# Maturing a Minibinder Against a Putative Pre-16S rRNA Nuclease, Round by Round

The target is a putative pre-16S rRNA nuclease from Eubacteriales, and the binder is a 71-residue minibinder.

Target sequence: MKIMSVDYGDRRTGIALSDIRGILASPLTVIKESYQPKLAKEIVSLAVDNDVKTVVIGLPRNMDGSYGYRCDECKSLGEAISNINAELNICFEDERLTTVIAHNVLSENNVRGKKRKDTVDAVSAVMILQSYLDKNK
Starting binder sequence: QESEREREERRERRERYLELFEAFTEIGDDFEERRERGELPDLSPEEDEAVMRQFRRMRELMLRRYLALLR

Folding the sequences together gives this model.
């Protein structure tokens, strides 16, 4: 069974997928949806289509252990996914601000970023998933 | 033997890994430049190093995946 990661954002949510062995993460897509119930349905659809049993949602935590202000929204997304498909195992992975930094560098007026593609937009989701996979070997 | 479709799919995966390697390289370079200019959020030295370590690690991983698919 494959493992999926979710980098939940206000307007854009990055999705990454593991290989069948659970060793290597790669980008899957970026979902452009800000309405959480619809986002959750799209995530469940992707999970079913890709034979996913575990969904890893990134939690924006600071180095001092405090939660970022979006942690409650990430937990709410996890609950929404479970309500649609209770067979999906929902896990959370500590981001340590790396996802926030990547979004700021990738998404804003970065001149070097003009050549970027949807694959680059999913970079944060790849970072989340690879961290999870390495811890759970 | 590998079919033409399977060969094309492997080529596409290989190209994706190379693209990701370049993206992680560019992101890491941009982050370091901004840090040197003081243009980043207030991060502790430990947080700065953790971010840079993650970018370097992901870059290395994408390169290894690319090389593993090279003919």
């Amino acid at each position: 069974m494959k493992i999926m990661s979710v980098d939940y954002g206000d307007r854009r949510t990055g999705i990454a997928l593991s290989d069948i062995r659970g060793i290597l993460a790669s980008p899957l897509t970026v979902i452009k949806e800000s309405y959480q119930p619809k986002l959750a349905k799209e995530i469940v659809s992707l999970a079913v289509d890709n034979d996913v049993k575990t969904v890893v949602i990134g939690l924006p935590r600071n180095m001092d252990g405090s939660y970022g202000y979006r942690c409650d929204e990430c937990k709410s997304l996890g609950e929404a996914i479970s309500n649609i498909n209770a067979e999906l195992n929902i896990c959370f992975e500590d981001e340590r601000l790396t996802t926030v930094i990547a979004h700021n560098v990738l998404s804003e007026n970065n001149v070097r970023g003009k050549k970027r593609k949807d694959t680059v937009d999913a970079v944060s989701a790849v970072m989340i998933l690879q961290s999870y996979l390495d811890k759970n070997k | 033997q590998e079919s033409e479709r399977e060969r094309e799919e492997r080529r596409e995966r290989r190209e994706r890994y190379l693209e990701l390697f370049e993206a992680f390289t560019e992101i890491g370079d941009d982050f370091e430049e901004r840090r040197e200019r003081g243009e980043l959020p207030d991060l502790s030295p430990e947080e700065d190093e953790a971010v840079m370590r993650q970018f370097r690690r992901m870059r290395e991983l994408m390169l290894r995946r690319y090389l593993a698919l090279l003919r």

Every structure and every outcome below is computed, not measured, so each statement about binding is a prediction.

The target's site is mostly helical. One helical stretch offers L97, T98, I101 and A102, continuing through V105 and L106 to the polar N109 and R112. Another offers T119, V120, V123, V126, M127 and Q130, with D134 at its far end. Loop residue L24 and strand residues A25, S26 and P27 form a further edge, and K117 and R112 add positive charge. It is a greasy surface with a charged and polar rim.

The binder lays two helices across it. From helix 1, L20, F24, I27 and F31 meet the greasy surface, while E19 pairs with K117 and D30 with R112. From helix 2, V51, M58 and L61 add nonpolar contacts, and R65 reaches L24 and Q130. Each round changes the incumbent, the best design so far, and compares the result with it.

## Round 1: D30K

Here's what D30K does to this binder: it is predicted to keep affinity about unchanged, so the incumbent stays. D30, on helix 1, touches the target's V105 and forms a salt bridge with its R112. K30 reverses the charge, and the model cannot place its side chain reliably. Losing a salt bridge might be expected to cost something, but no clear cost appears, and the contacts don't say why.

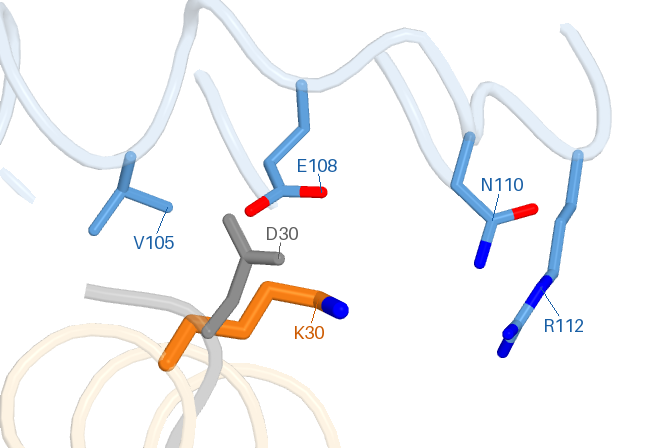
Close-up of D30K, with the old side chain in gray, the new one in orange and target residues V105, E108, N110 and R112 in blue. These views use one predicted model apiece and draw its polar contacts as dashes; some don't hold up in repeat predictions, and the text doesn't count them.

## Round 2: M62Y

With M62Y introduced, the predicted affinity of the binder for the target rises, and the variant becomes the incumbent. M62, on helix 2, makes only marginal contact with A25 and V126 of the target. Y62 rests against L24 and V126, and its side chain hydrogen-bonds to the backbone of A25. Tyrosine probably suits this spot because it is both aromatic and polar, serving a greasy patch and a backbone group at once.

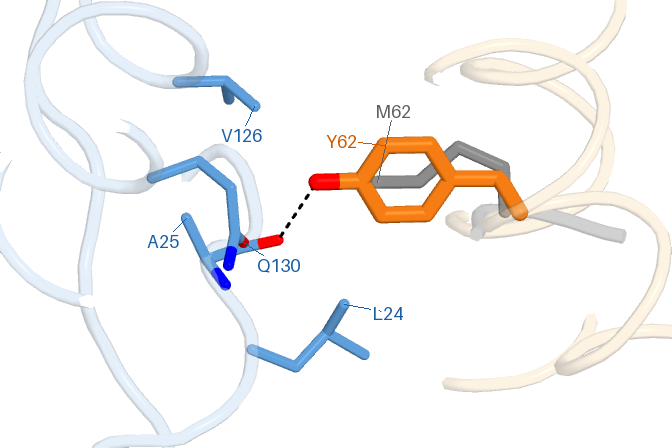
Close-up of M62Y beside target residues L24, A25, V126 and Q130.

## Round 3: E47Q/R65N

Our model suggests that E47Q/R65N enhances recognition of the target, and both changes are carried forward. The two positions sit on helix 2. E47 touches the target's L97, whereas Q47 has no lasting contact; R65 and N65 both lie against L24. Binder residue F55 also loses its contact with A102. Nothing here accounts for the gain, and the pair cannot be split into separate effects.

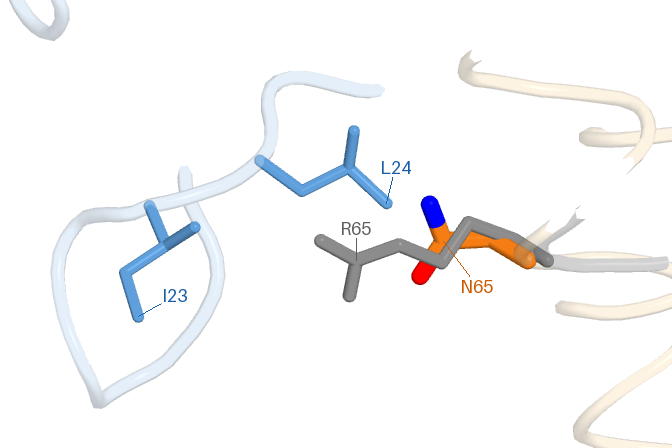
Close-up of R65N with target residues I23 and L24.

## Round 4: L20F/F31Y

Once the L20F/F31Y variant is considered, binding is expected to decrease sharply relative to the incumbent, which stays in place. Both positions are on helix 1. L20 touches P27 and T119 of the target; F20 keeps those and adds V123 and V126. F31 sits against I101, while Y31 meets V105 instead. The binder also shifts in its modelled pose. The larger ring at 20 may not fit without disturbing its surroundings, but Y31 could equally be responsible.

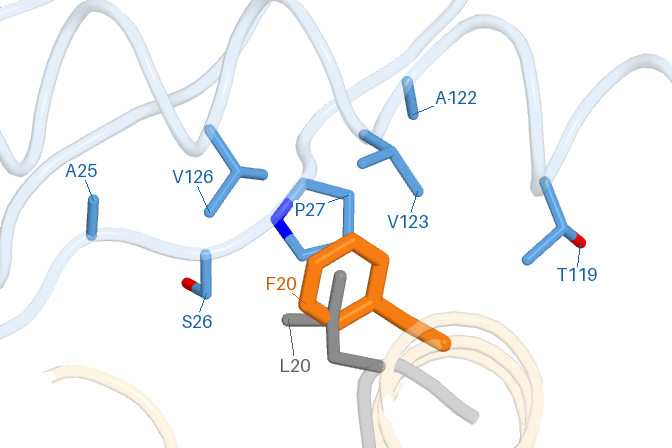
Close-up of L20F with target residues A25, S26, P27, T119, A122, V123 and V126.

## Round 5: A50D/Q54H

As for A50D/Q54H on this binder, it is predicted to bind the target more tightly, and it becomes the incumbent. On helix 2, A50 has no steady partner, while D50 forms a salt bridge with the target's R96. Q54 touches T98; H54 contacts both R96 and T98 and hydrogen-bonds to each. A negative charge beside an arginine is a natural match, so the new polar contacts plausibly help, though the two changes arrive together.

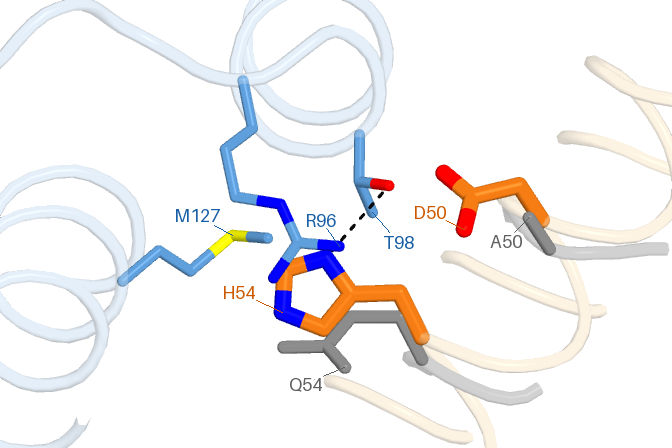
Close-up of A50D and Q54H with target residues R96, T98 and M127.

## Round 6: E22R/F55L

For E22R/F55L, relative to the incumbent, predicted binding deteriorates, and the incumbent stays. Position 22, on helix 1, has no steady target contact before or after. On helix 2, F55 lies against T98, I101 and A102 of the target, and L55 holds none of them. The smaller, non-aromatic side chain probably leaves part of that greasy surface uncovered, although E22R is not tested alone.

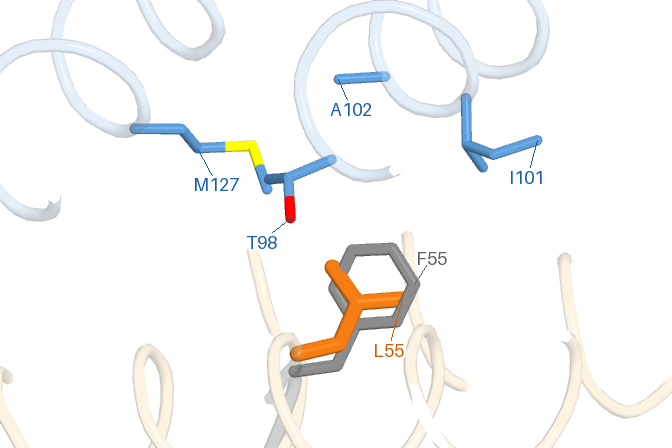
Close-up of F55L with target residues T98, I101, A102 and M127.

## Round 7: Y17L/E22R

Here's what Y17L/E22R does to this binder: it is predicted to lower affinity by a large margin, so the incumbent stays. Y17, on helix 1, rests against the target's L24, and L17 only grazes it. Position 22 again has no steady contact with either residue. The modelled pose shifts, and L20 lets go of T119. Leucine's smaller size may explain the weaker contact at L24, but the share of each change remains open.

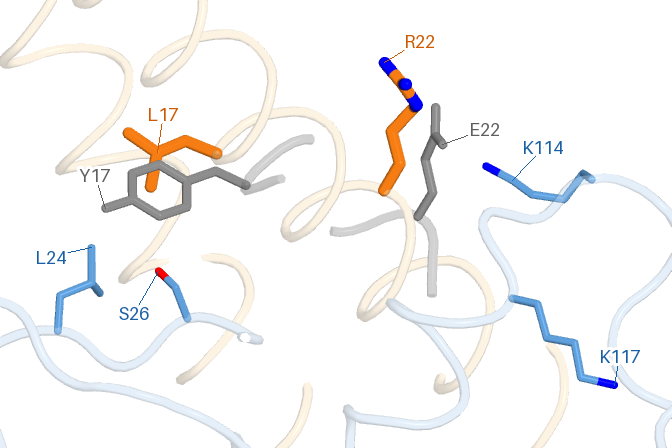
Close-up of Y17L and E22R with target residues L24, S26, K114 and K117.

## Round 8: R16N/Q47M

With R16N/Q47M introduced, the predicted affinity of the binder for the target falls steeply, and neither change is kept. R16, on helix 1, lies against P27 of the target; N16 has only a marginal hold on P27 and T119. On helix 2, Q47 touches L97, while M47 moves to R96. A greasy methionine beside a charged arginine is perhaps a poorer pairing, yet the weakened contact at 16 could matter just as much.

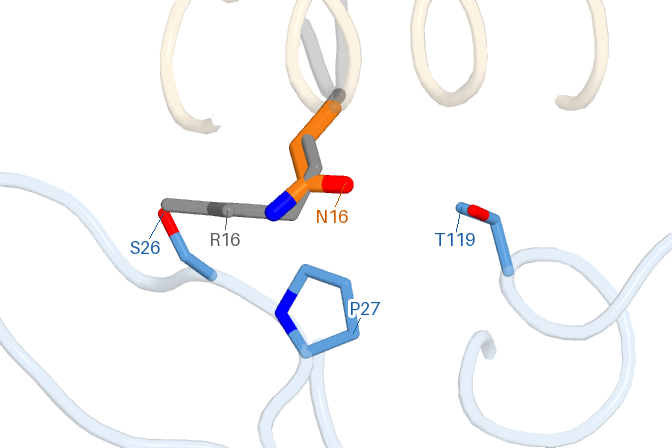
Close-up of R16N with target residues S26, P27 and T119.

## Round 9: A23I

Our model suggests that A23I does not noticeably affect recognition of the target, so the incumbent stays. A23, on helix 1, has slight contact with V120 and V123 of the target. I23 settles against both and also reaches K115. Nearby, E19 and E26 pick up salt bridges with R116 and K115, while R34 loses its contact with E108. The larger nonpolar side chain makes more contact, but the prediction shows no benefit from it.

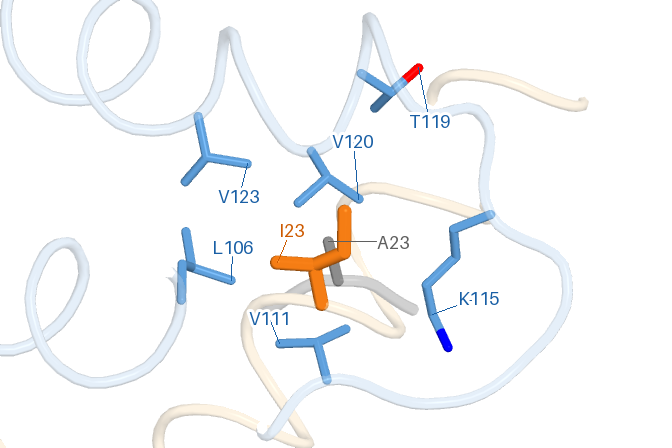
Close-up of A23I with target residues L106, V111, K115, T119, V120 and V123.

## Round 10: R16T/R57Y

Once the R16T/R57Y variant is considered, binding is expected to increase relative to the incumbent, and this variant takes its place. On helix 1, R16 and T16 both touch the target's P27. On helix 2, R57 has no steady contact in the incumbent, while Y57 hydrogen-bonds to D134. That added polar contact is a plausible source of the gain, though the effect of T16 is not separated from it.

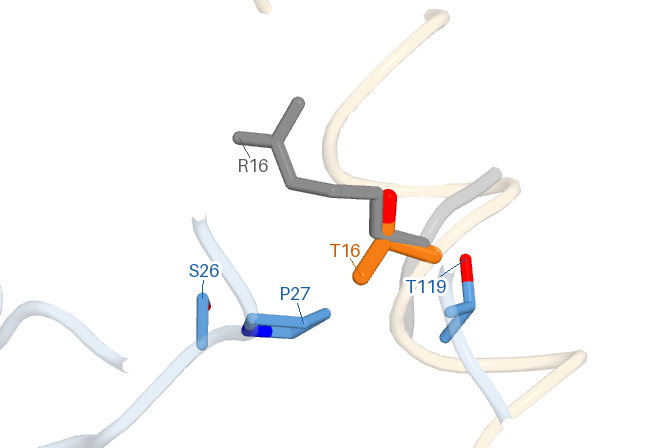
Close-up of R16T with target residues S26, P27 and T119.

## Round 11: V51L/Y62R

As for V51L/Y62R on this binder, it is predicted to bind the target much more loosely, and the incumbent stays. Both positions are on helix 2. V51 touches L97 and I101 of the target; L51 keeps both and adds T98. Y62 sits against L24 and V126, and R62 loses those contacts while retaining the hydrogen bond to the backbone of A25. Swapping an aromatic ring for a charge on a greasy patch is a likely cost, but V51L may contribute too.

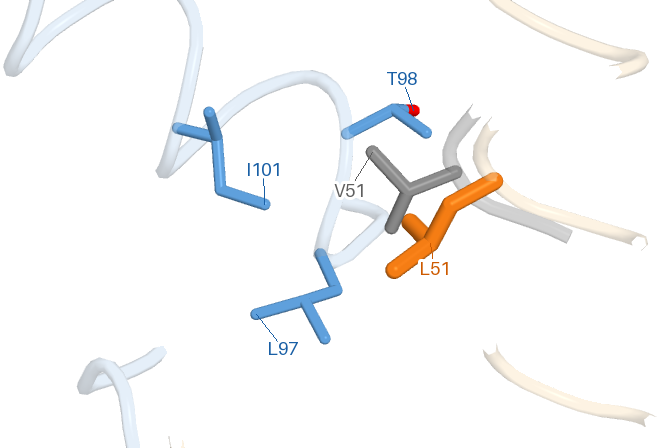
Close-up of V51L with target residues L97, T98 and I101.

## Round 12: E8R/E60D

For E8R/E60D, relative to the incumbent, predicted binding persists about unchanged, so the incumbent stays. E8 is on helix 1 and E60 on helix 2, and neither has a steady target contact before or after the change. The level result fits side chains that play no direct part in the interface.

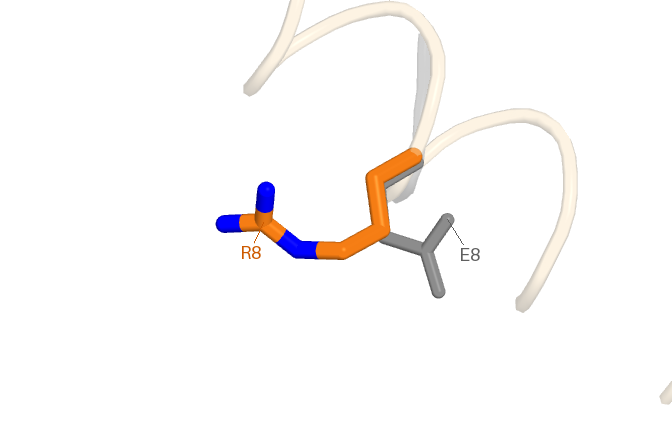
Close-up of E8R, with no target residue near enough to be drawn.

## Round 13: V51F/N65I

Here's what V51F/N65I does to this binder: it is predicted to lower affinity greatly, and the incumbent stays. On helix 2, V51 touches the target's L97 and I101, whereas F51 meets T98 and I101. N65 and I65 both contact L24. Elsewhere F55 loses T98 and I101, and D30 loses a hydrogen bond to N109. The bulk of phenylalanine may crowd neighbouring F55, though N65I cannot be ruled out as a cause.

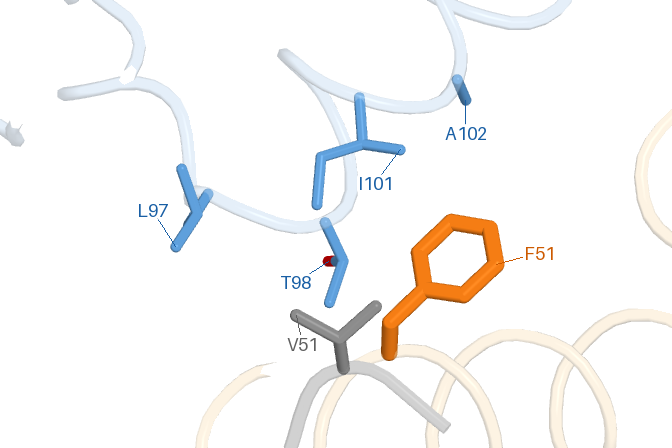
Close-up of V51F with target residues L97, T98, I101 and A102.

## Round 14: L20R/F31H

With L20R/F31H introduced, the predicted affinity of the binder for the target drops heavily, and the incumbent stays. On helix 1, L20 touches T119 of the target and F31 touches I101. The model places neither R20 nor H31 with confidence. Two nonpolar side chains give way to more polar ones at a largely greasy surface, which probably costs contact, but the model does not divide the loss between them.

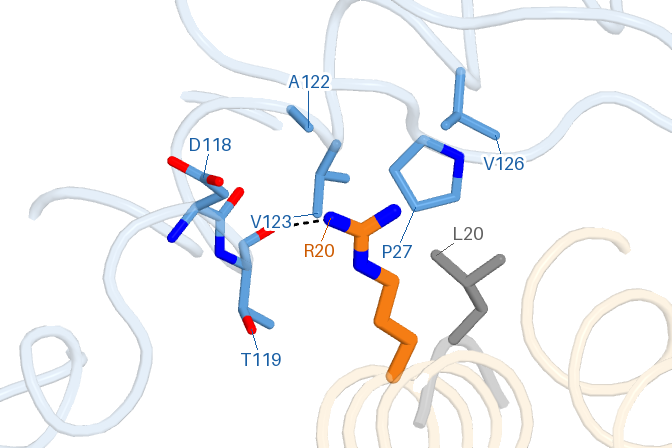
Close-up of L20R with target residues P27, D118, T119, A122, V123 and V126.

## Round 15: D30N/Y62Q

Our model suggests that D30N/Y62Q strongly hinders recognition of the target, so the incumbent stays. On helix 1, D30 touches V105 and hydrogen-bonds to N109 of the target; N30 keeps only V105. On helix 2, Y62 gives up L24, V126 and the backbone of A25, since Q62 has no steady contact at all. Losing the aromatic ring is a reasonable suspect, with some doubt left by the paired change.

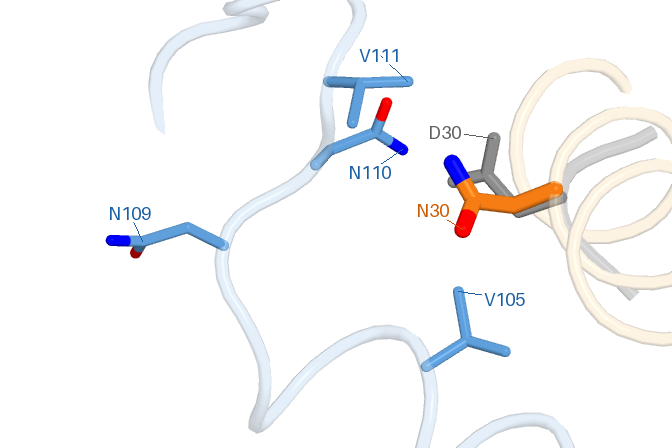
Close-up of D30N with target residues V105, N109, N110 and V111.

## Round 16: D42Y

Once the D42Y variant is considered, binding is expected to stay about level with the incumbent, which is retained. Position 42 lies in the loop between the helices, and neither D42 nor Y42 has a steady target contact. Neighbouring L43 gains contact with the target's L97, with no predicted benefit. An aromatic side chain offers little where it meets no partner.

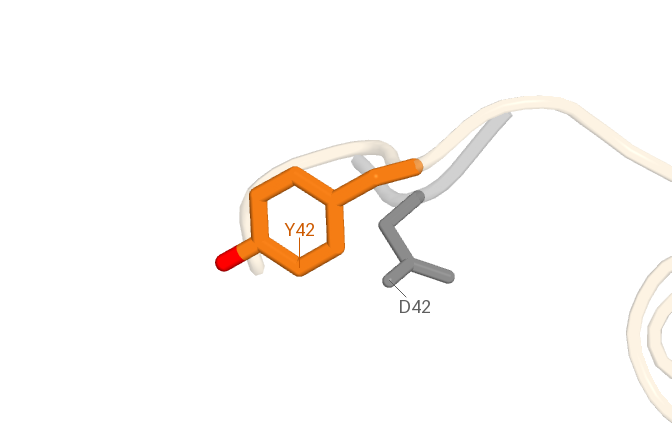
Close-up of D42Y, with no target residue near enough to be drawn.

## The final design

The best design overall is the incumbent from round 10. It carries R16T, E47Q, A50D, Q54H, R57Y, M62Y and R65N, and its binding is predicted to be far better than the starting design's.

Final binder sequence: QESEREREERRERRETYLELFEAFTEIGDDFEERRERGELPDLSPEQDEDVMRHFRYMRELYLRNYLALLR

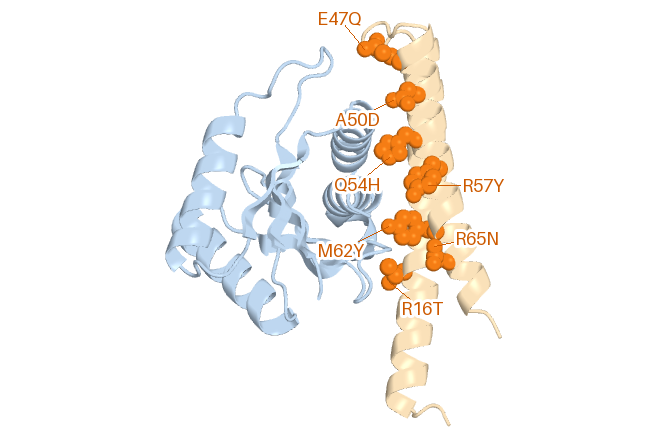
The whole final complex, with the target in pale blue, the binder in pale orange and the side chains that differ from the start as orange spheres.

## What this target wants from a binder

The predictions favor a nonpolar core with polar contacts around it. On helix 1, L20 and F31 cover T119 and I101, and both paired replacements there fare far worse, though neither position is tested alone. Y17 against L24 also looks worth keeping. On helix 2, F55 spans T98, I101 and A102, and the leucine variant loses that contact.

Position 62 has the clearest lesson. Tyrosine improves on methionine by itself, and the variants with arginine or glutamine there are far worse, albeit with other changes alongside. An aromatic side chain that can also hydrogen-bond suits L24, V126 and the backbone of A25. At 51, the predictions favor compact valine: leucine and phenylalanine both appear in much weaker variants, again in pairs.

Around the core, polar partners matched to the target look useful: D50 for R96, H54 for R96 and T98, and Y57 for D134. Each arrives with another change, so its own share is uncertain. The same caution covers T16, Q47 and N65, whose contacts do not explain a gain.

More contact or charge is not automatically better. A23I adds contacts without predicted benefit, and D30K gives up a salt bridge without clear loss. Positions 8, 42 and 60 appear to matter little. What the predictions advise against is shrinking F55 or Y17, putting charge at 20 or 62, and adding bulk at 51.